Student: Which surface of the target does this binder cover?

Tutor: A largely helical patch and the neighbouring C-terminal tail of an ATP-cone domain-containing protein from Candidatus Saccharibacteria. Every structure we discuss, and every gain or loss in binding, is a computational estimate rather than a measurement.

Student: The target sequence is: MNFVIKSNGVTEAYDSYKLEKSLIEAFRITKSPAGQAEHSTKYVLAEFQKWVQDKPEITSSDISRQVGKILGNIDPSTAYIFKNFKSII

The starting minibinder, 93 residues long, is: SKFFYSEEHAKKLRKLRKKFKRMLRRAMKEKKPDFDFSDEDVKEIKRYFVAFVGHVGTGNPKKAEEALNELKKYFDKEDLREIVKTLYKIVNN

Structure prediction before any mutation:
Amino acid sequence: MNFVIKSNGVTEAYDSYKLEKSLIEAFRITKSPAGQAEHSTKYVLAEFQKWVQDKPEITSSDISRQVGKILGNIDPSTAYIFKNFKSII
Amino acid sequence: SKFFYSEEHAKKLRKLRKKFKRMLRRAMKEKKPDFDFSDEDVKEIKRYFVAFVGHVGTGNPKKAEEALNELKKYFDKEDLREIVKTLYKIVNN
């Protein structure tokens, strides 16, 4: 079980479902082919899990930074959208 | 990674977001000929705007043009001009 320390200092359990939904939305916005958004999301989640599995606590910034790094190697536009989403819309 | 996020960059994007939302609100109030903005239209407009910002922000001019062409279905080129100009200033600075 991994925990996330939010910017306001509150700690909560890491929720992969929330991250999964954000990734799918980002991939669909960049017009990934049908089915690719789910496939690419599963890949990113698996890579993030490998990184996080031995880290009992992480920050929200750690998630954004590491997921953004993984995404940047796959699709820079999706990485940009993921990291900046709330500032764009 | 630096290009993808900084607080300075985010502030500029939020300024652009404000301009975009003002433009969208004005267009919906005025009801362009042959268009009635449904909730689904608004959702699609926002998705194309985010796509446009992302592709301009990462130097993909072909996909940026595709997203912009979709926005032109809802907004005149003149209405979009300030949005486009502002975004390119953000990316180039």
């Amino acid at each position: 079980m991994n925990f996330v320390i939010k910017s306001n200092g509150v700690t909560e359990a890491y929720d992969s479902y929330k991250l999964e939904k954000s990734l799918i939305e980002a991939f669909r916005i960049t017009k990934s082919p049908a089915g690719q958004a789910e496939h690419s999301t599963k890949y990113v989640l698996a890579e993030f899990q490998k990184w996080v599995q031995d880290k009992p606590e992480i920050t929200s910034s750690d998630i954004s930074r590491q997921v953004g790094k993984i995404l940047g190697n796959i699709d820079p536009s999706t990485a940009y959208i993921f990291k900046n989403f709330k500032s764009i819309i | 990674s630096k290009f993808f996020y900084s607080e300075e960059h985010a502030k500029k994007l939020r300024k652009l977001r404000k301009k975009f939302k003002r433009m969208l609100r004005r267009a919906m109030k005025e009801k362009k000929p042959d268009f009635d903005f449904s909730d689904e239209d608004v959702k699609e407009i926002k998705r194309y705007f985010v796509a446009f910002v992302g592709h301009v922000g990462t130097g993909n001019p072909k996909k940026a043009e595709e997203a912009l062409n979709e926005l032109k279905k809802y907004f005149d080129k003149e209405d979009l001009r300030e949005i486009v100009k502002t975004l390119y200033k953000i990316v180039n600075n």

How do they meet?

Tutor: The binder's opening loop and first helix run along the target from Tyr80 to the terminal Ile89. Its second helix also meets that stretch, and reaches the target around Ile29 and Ser77. Each round makes changes to the best binder so far, the template.

Student: Is binding preserved, improved or reduced following Phe4Leu/Arg17Lys/Val50Ala?

Tutor: Greatly reduced, in the prediction. In the template, Phe4 rests on target Tyr80, Arg17 hydrogen-bonds to the backbone of target Lys86, and Val50 nestles among target Ile29, Ile81, Phe85, Ile88 and Ile89. Alanine may underfill that hydrophobic cluster, but the variant cannot be placed reliably, so the cause is uncertain.

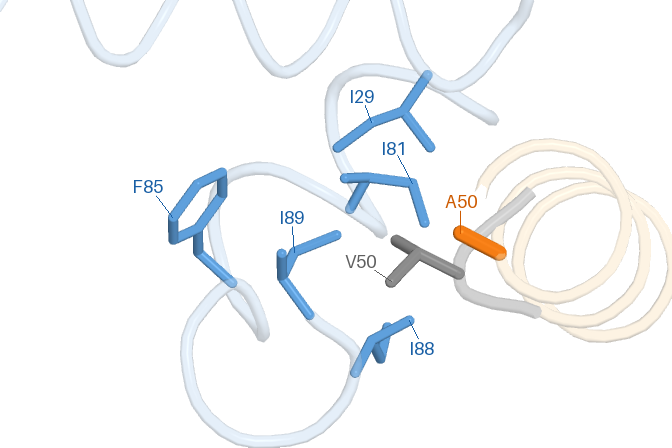
Val50Ala among target Ile29, Ile81, Phe85, Ile88 and Ile89, with the old side chain gray, the new one orange and target residues blue. Here and below, any dashes link polar atoms that lie close in one sampled model; the discussion ignores those that don't recur across predictions.

Student: Would ordering Arg47His/Tyr48Glu give me a better binder than I have now?

Tutor: No, a worse one is predicted. On the second helix, position 47 trades a salt bridge with target Glu25 for a hydrogen bond and adds contact with target Ile29. Glu48 forms a salt bridge with target Lys31, where tyrosine simply packs. The new charge pair apparently fails to repay what is lost.

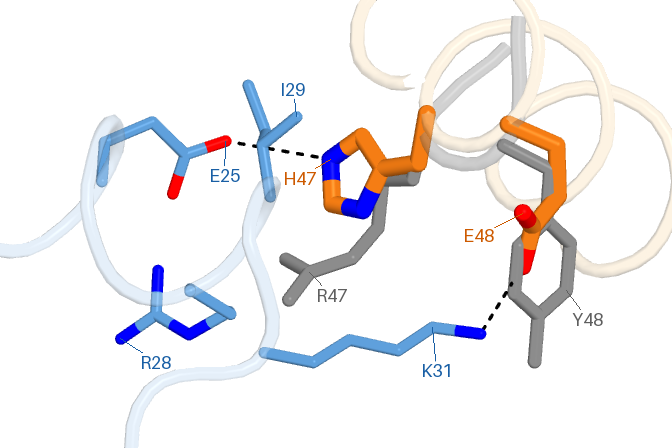
Arg47His/Tyr48Glu beside target Glu25, Arg28, Ile29 and Lys31.

Student: Categorise Arg17Thr/Lys21Val: affinity-enhancing, affinity-reducing or affinity-neutral.

Tutor: Strongly affinity-reducing, as modelled, with no dependable bound arrangement. The template's Arg17 lies along target Ile88 and Ile89, while its Lys21 only grazes the latter. Threonine is probably too short to reproduce arginine's packing and backbone hydrogen bond.

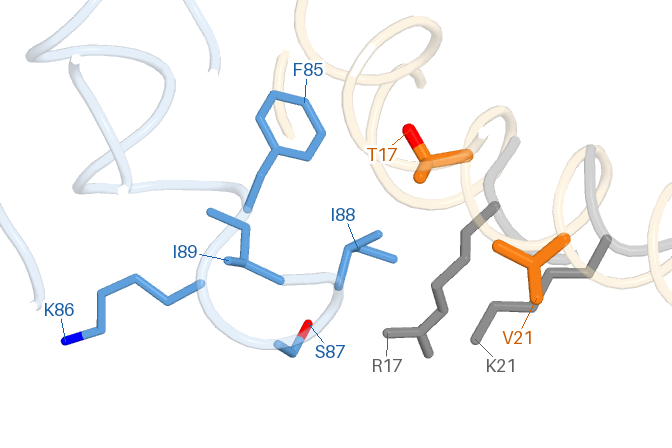
Arg17Thr/Lys21Val alongside target Phe85 through Ile89.

Student: What happens to binding with Ala10Tyr/Lys46Tyr/Thr58Val?

Tutor: It is predicted to fall sharply. Binder Tyr10 reaches target Asn84, and position 46 swaps packing on target Ile89 for a hydrogen bond to the backbone of target Ile88. Val58, lacking threonine's hydroxyl, loses the hydrogen bond to target Ser77, and also leaves target Tyr80. Binder Arg17, Phe20 and Phe49 all lose packing on the tail, suggesting a wider disturbance.

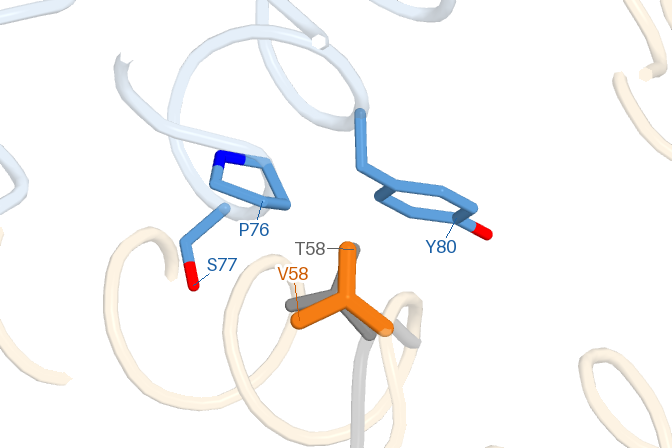
Thr58Val next to target Pro76, Ser77 and Tyr80.

Student: Would Phe3Tyr/Ala10Leu/Arg47Lys be a better binder to order?

Tutor: No, it is expected to be far worse, and its position on the target is unresolved. The template's Phe3 and Ala10 only brush target Tyr80 and Ser87, respectively, and lysine keeps the charge that pairs Arg47 with target Glu25. These contacts don't explain so large a loss.

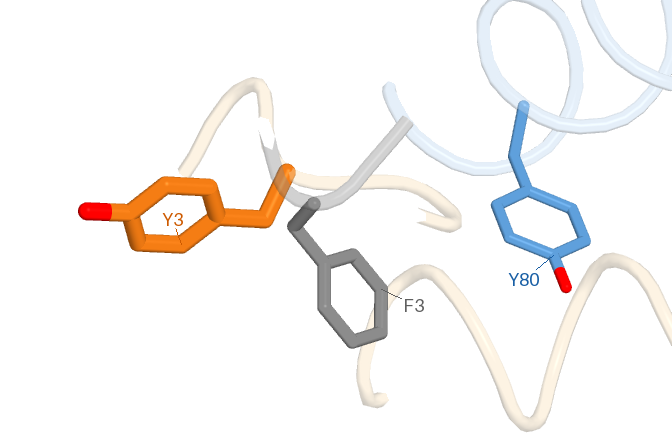
Phe3Tyr near target Tyr80, with the variant overlaid on the template's pose.

Student: How would you categorise Ala10Ser/Lys46Ala/Phe49Tyr?

Tutor: As heavily reducing predicted affinity. In the template, Lys46 leans on target Ile89 and Phe49 on target Ile88. Shortening one and adding a hydroxyl to the other could spoil the tail's nonpolar surroundings, though there is no trustworthy complex to check.

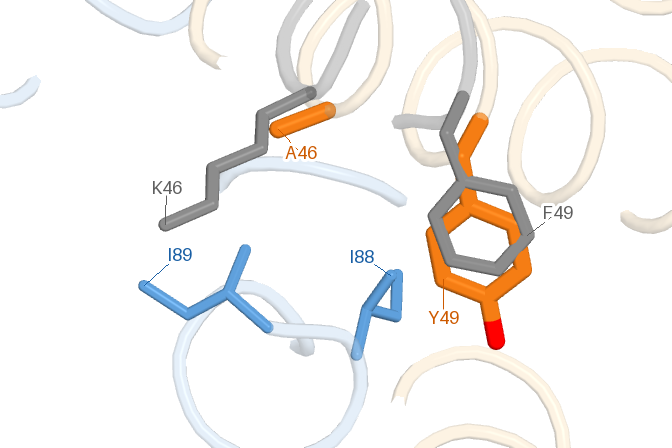
Lys46Ala/Phe49Tyr with target Ile88 and Ile89.

Student: Does His9Ile/Leu13Glu preserve, improve or reduce binding?

Tutor: It reduces computed binding severely, leaving no clear docking position. The template's His9 packs against target Tyr80 and makes a hydrogen bond to it that isoleucine's side chain cannot. Its Leu13 lies against target Asn84 and Ser87, where partly burying a charge may be costly.

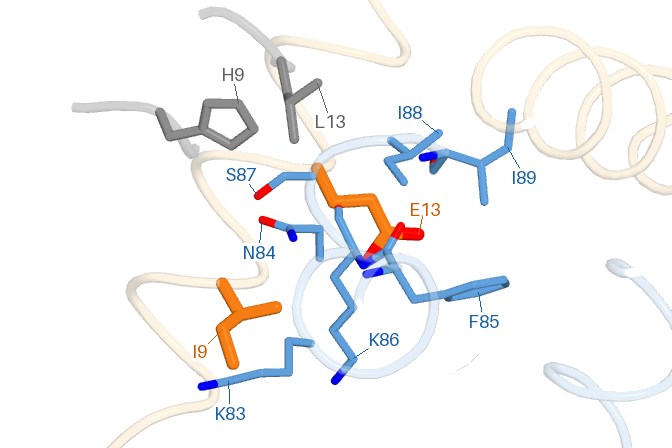
His9Ile/Leu13Glu overlaid on the template's pose, beside target Lys83 through Ile89.

Student: Would I get a better binder from Arg17Leu/Gly57Leu?

Tutor: No, a much worse one, by prediction. Leucine cannot supply Arg17's hydrogen bond to the target backbone, and binder Gly57, just skimming target Tyr80, may have little room to grow. Both ideas rest on the template, since the variant finds no convincing fit.

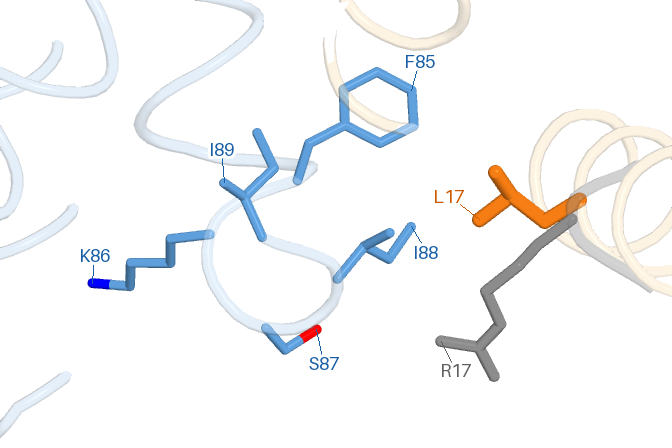
Arg17Leu facing target Phe85 through Ile89.

Student: Which category fits Ala10Thr/Tyr48Asp/Thr58Leu?

Tutor: Affinity-reducing, by a wide predicted margin, and the bound structure is uncertain. The binder gives up the ring that rests on target Lys31 and, again, the hydroxyl that bonds to target Ser77. Either could matter, as could a branched residue at position 10, near target Ser87.

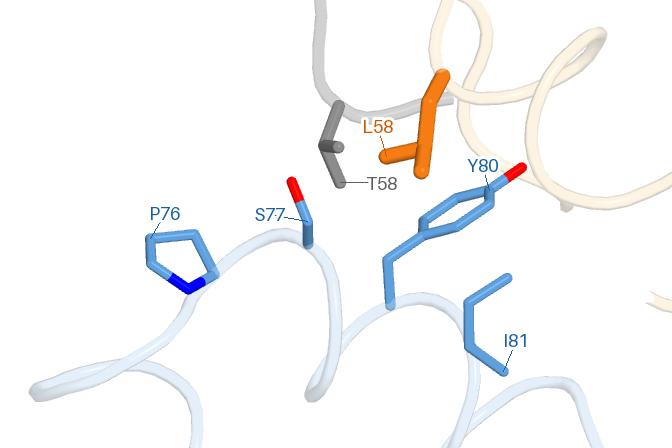
Thr58Leu beside target Pro76, Ser77, Tyr80 and Ile81.

Student: How does binding respond to Phe4Tyr/Ala10Val/Val53Ala?

Tutor: It drops steeply in the prediction, with no reliable placement. The template's Phe4 hydrogen-bonds to target Asn84 through the backbone, which tyrosine could in principle retain. Trimming Val53 may remove support for target Ile88, but its effect cannot be separated from the others.

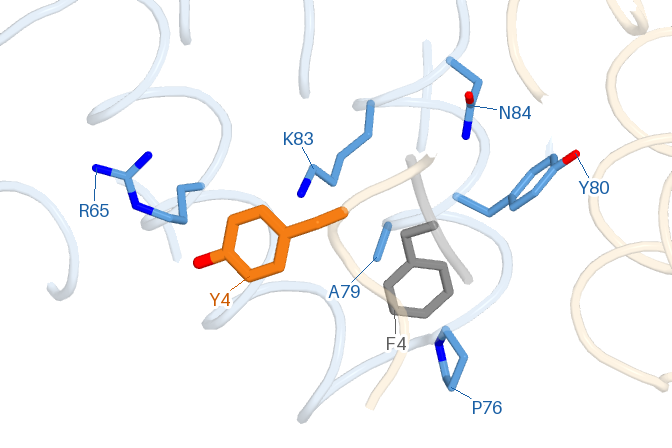
Phe4Tyr overlaid on the template's pose, near target Pro76, Tyr80, Lys83 and Asn84.

Student: Would ordering Arg22Lys/Gly54Ala give me a better binder?

Tutor: Yes, a better one is predicted, and it becomes the template. Binder Gly54 hardly reaches target Ser77, Tyr80 and Ile81, whereas Ala54 packs against them, and neighbouring Val53 gains contact with target Tyr80. The methyl group plausibly fills a small gap, and alanine also favors a helix more than glycine does. Position 22 has no persistent target contact either way, so Ala54 is the likelier contributor, though the round doesn't isolate it.

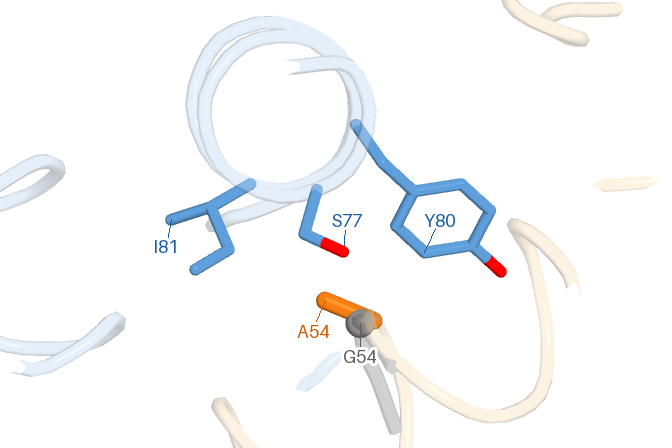
Gly54Ala with target Ser77, Tyr80 and Ile81.

Student: Against that template, how do you categorise Leu13His/Arg17Ile?

Tutor: Strongly affinity-reducing, as computed, without a well-defined complex. Leu13 and Arg17, a turn apart on the first helix, cover target Asn84 and the tail. A polar ring and a short branched side chain probably follow that surface poorly.

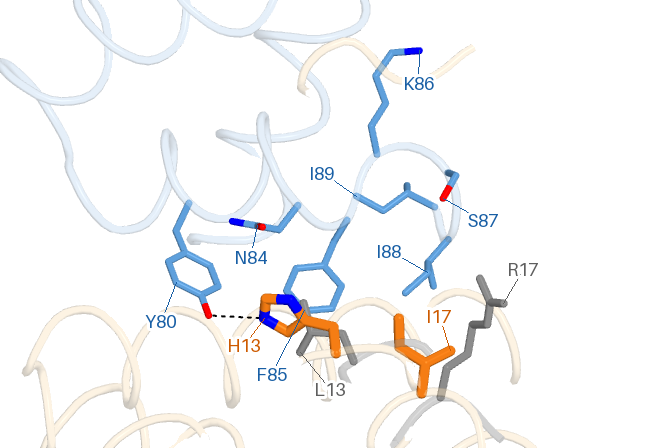
Leu13His/Arg17Ile near target Tyr80 and Asn84 through Ile89.

Student: Is binding preserved, improved or reduced following Arg17Lys/Tyr48His/Val50Leu?

Tutor: Reduced, according to the prediction. Binder Leu50 keeps target Ile29, Ile81 and Phe85 but loses Ile88 and Ile89, and His48 scarcely meets target Lys31. Lys17 abandons arginine's contacts for target Phe85, binder Leu13 and Arg14 switch there from target Ser87, and binder Phe4 loses its backbone hydrogen bond. The tail seems to sit differently, perhaps because leucine fits the cluster less well than valine.

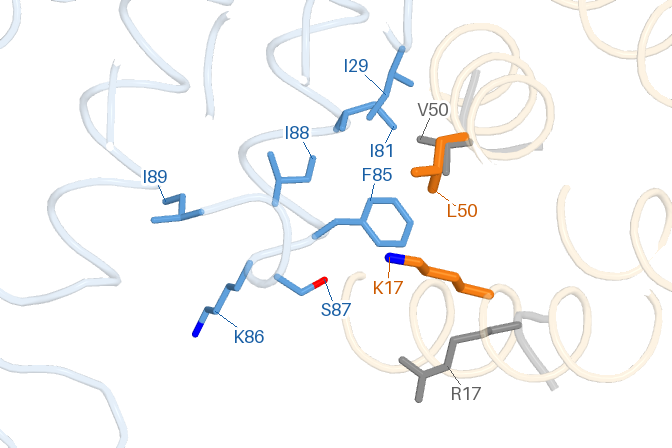
Arg17Lys/Val50Leu with target Ile29, Ile81 and Phe85 through Ile89.

Student: Would Phe4Tyr/Phe20Ala/Ala54Ile be a better one to order?

Tutor: No, it is modelled as far worse, with no settled binding position. Phe20Ala removes a ring that touches target Ile89. Isoleucine at 54 may overfill the space that alanine occupies against target Ser77, Tyr80 and Ile81.

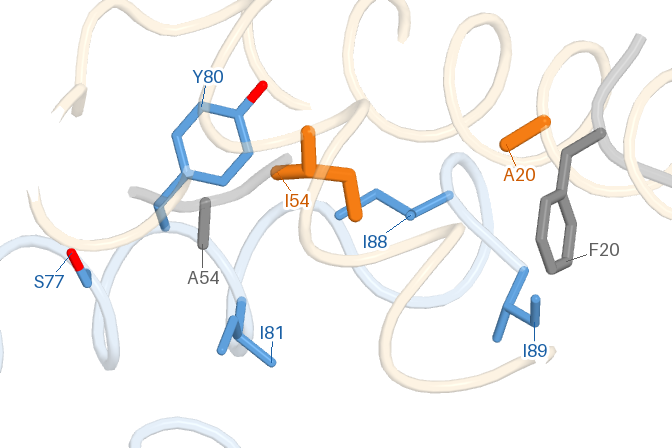
Phe20Ala/Ala54Ile overlaid on the template's pose, with target Ser77, Tyr80, Ile81, Ile88 and Ile89.

Student: Is Tyr5Asn/Lys21Asp/Phe49Ile enhancing, reducing or neutral for affinity?

Tutor: Sharply reducing, in the prediction, and no credible complex emerges. The template's Tyr5 and Phe49 lie against target Lys83 and Ile88, respectively, and its Lys21 now hydrogen-bonds to the backbone of target Ile89. Both rings disappear, and aspartate cannot donate that bond, so several losses may add up.

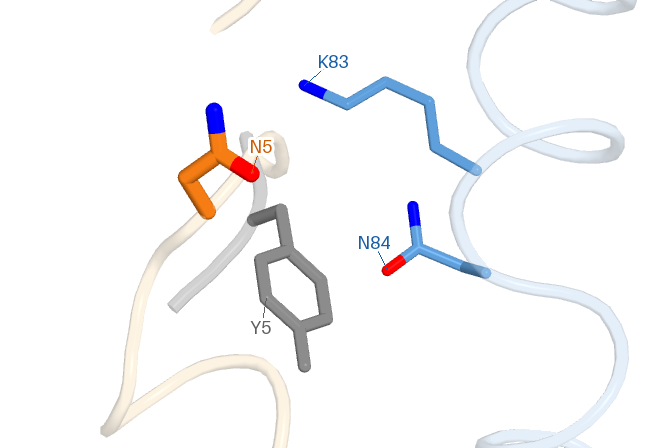
Tyr5Asn beside target Lys83 and Asn84.

Student: What does Tyr48Gln/Thr58Ile do to binding?

Tutor: It greatly reduces predicted binding and leaves the placement in doubt. Binder Thr58 fits against target Pro76, Ser77 and Tyr80 while bonding to the serine. Isoleucine keeps the branching but lacks the hydroxyl, which may be what counts. Losing tyrosine against target Lys31 could contribute too.

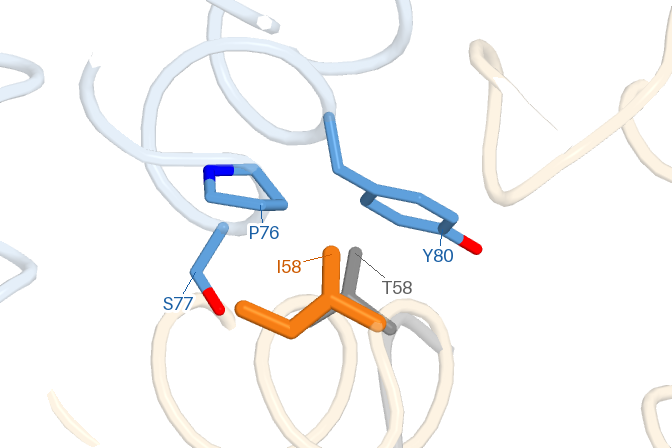
Thr58Ile overlaid on the template's pose, beside target Pro76, Ser77 and Tyr80.

Student: Would Phe4Met/His9Tyr/Thr58Tyr give me a better binder?

Tutor: No, a far worse one is expected, and it cannot be positioned with confidence. The template's His9 and Thr58 both touch target Tyr80, with Phe4 bonded to target Asn84 nearby. Larger rings might crowd this area and break the bond to target Ser77.

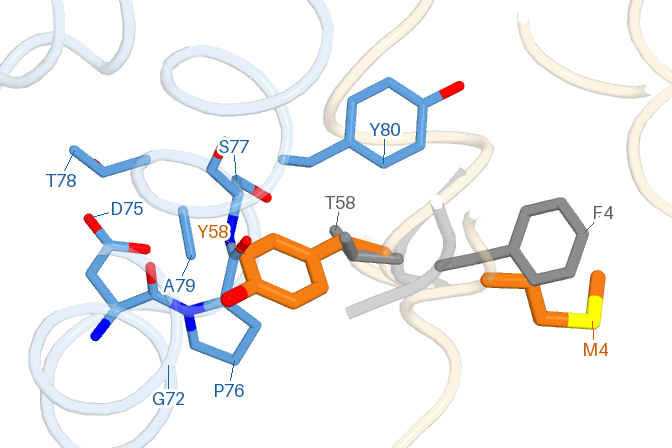
Phe4Met/Thr58Tyr overlaid on the template's pose, near target Gly72 and Asp75 through Tyr80.

Student: How would you categorise Phe20Tyr/Lys46Arg/Pro61Lys?

Tutor: Affinity-enhancing, as predicted, so these changes join the template. Tyr20 and Arg46 rest on target Ile89 like their predecessors, position 61 still has no lasting target contact, and binder Arg47 gains packing on target Ile29. The contacts explain little here. Arginine may suit the tail, or replacing proline may help the third helix, but no single change can take the credit.

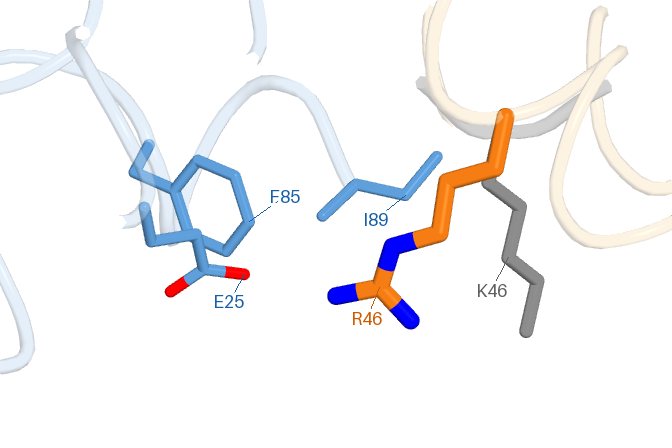
Lys46Arg with target Glu25, Phe85 and Ile89.

Student: Is binding preserved, improved or reduced following His9Tyr/Arg17Lys?

Tutor: Greatly reduced, as computed. Tyr9 retains a hydrogen bond to target Tyr80. Lys17 bonds to the target backbone at Ile89 instead of Lys86 and loses target Ile88. Binder Phe4 also lets go of target Tyr80 and Asn84, and binder Arg14 loses a hydrogen bond to target Ser87. Keeping a ring and a positive charge seems insufficient to keep the geometry.

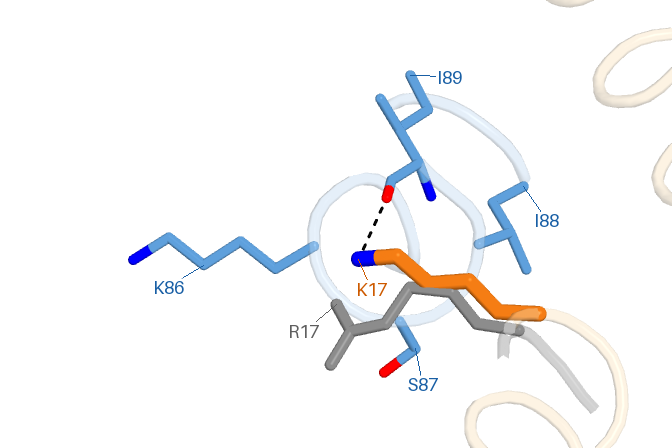
Arg17Lys beside target Lys86, Ser87, Ile88 and Ile89.

Student: Which design comes out best overall?

Tutor: The one carrying Phe20Tyr/Arg22Lys/Lys46Arg/Gly54Ala/Pro61Lys. It is predicted to bind better than the start, with a confidently modelled interface.

Its sequence is: SKFFYSEEHAKKLRKLRKKYKKMLRRAMKEKKPDFDFSDEDVKEIRRYFVAFVAHVGTGNKKKAEEALNELKKYFDKEDLREIVKTLYKIVNN

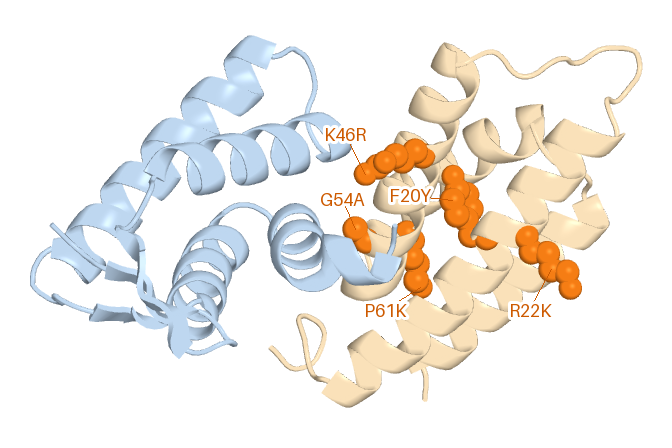
The final complex, with the target pale blue, the binder pale orange and side chains that differ from the start as orange spheres.

Student: So what does this target want from a binder?

Tutor: The predictions favor close nonpolar packing around its tail, supported by hydrogen bonds. Binder Val50 sits among target Ile29, Ile81, Phe85, Ile88 and Ile89. Binder Phe49 and Val53 cover target Ile88, while an aromatic ring at 20 and a long basic side chain at 46 flank target Ile89. Arginine at 17 both packs along the tail and bonds to the backbone of target Lys86.

Around target Ser77 and Tyr80, they favor small side chains: alanine at 54 for packing, and threonine at 58 for packing plus a hydrogen bond. Binder Phe4, His9 and Leu13 complete the cover from target Tyr80 to Ser87.

Because the changes always come in groups, each preference is an inference. With that caution, the predictions argue against replacing the binder's Arg17 or Thr58, resizing Val50, enlarging Ala10, making Leu13 polar, removing Tyr48, or putting a bulky residue at 54.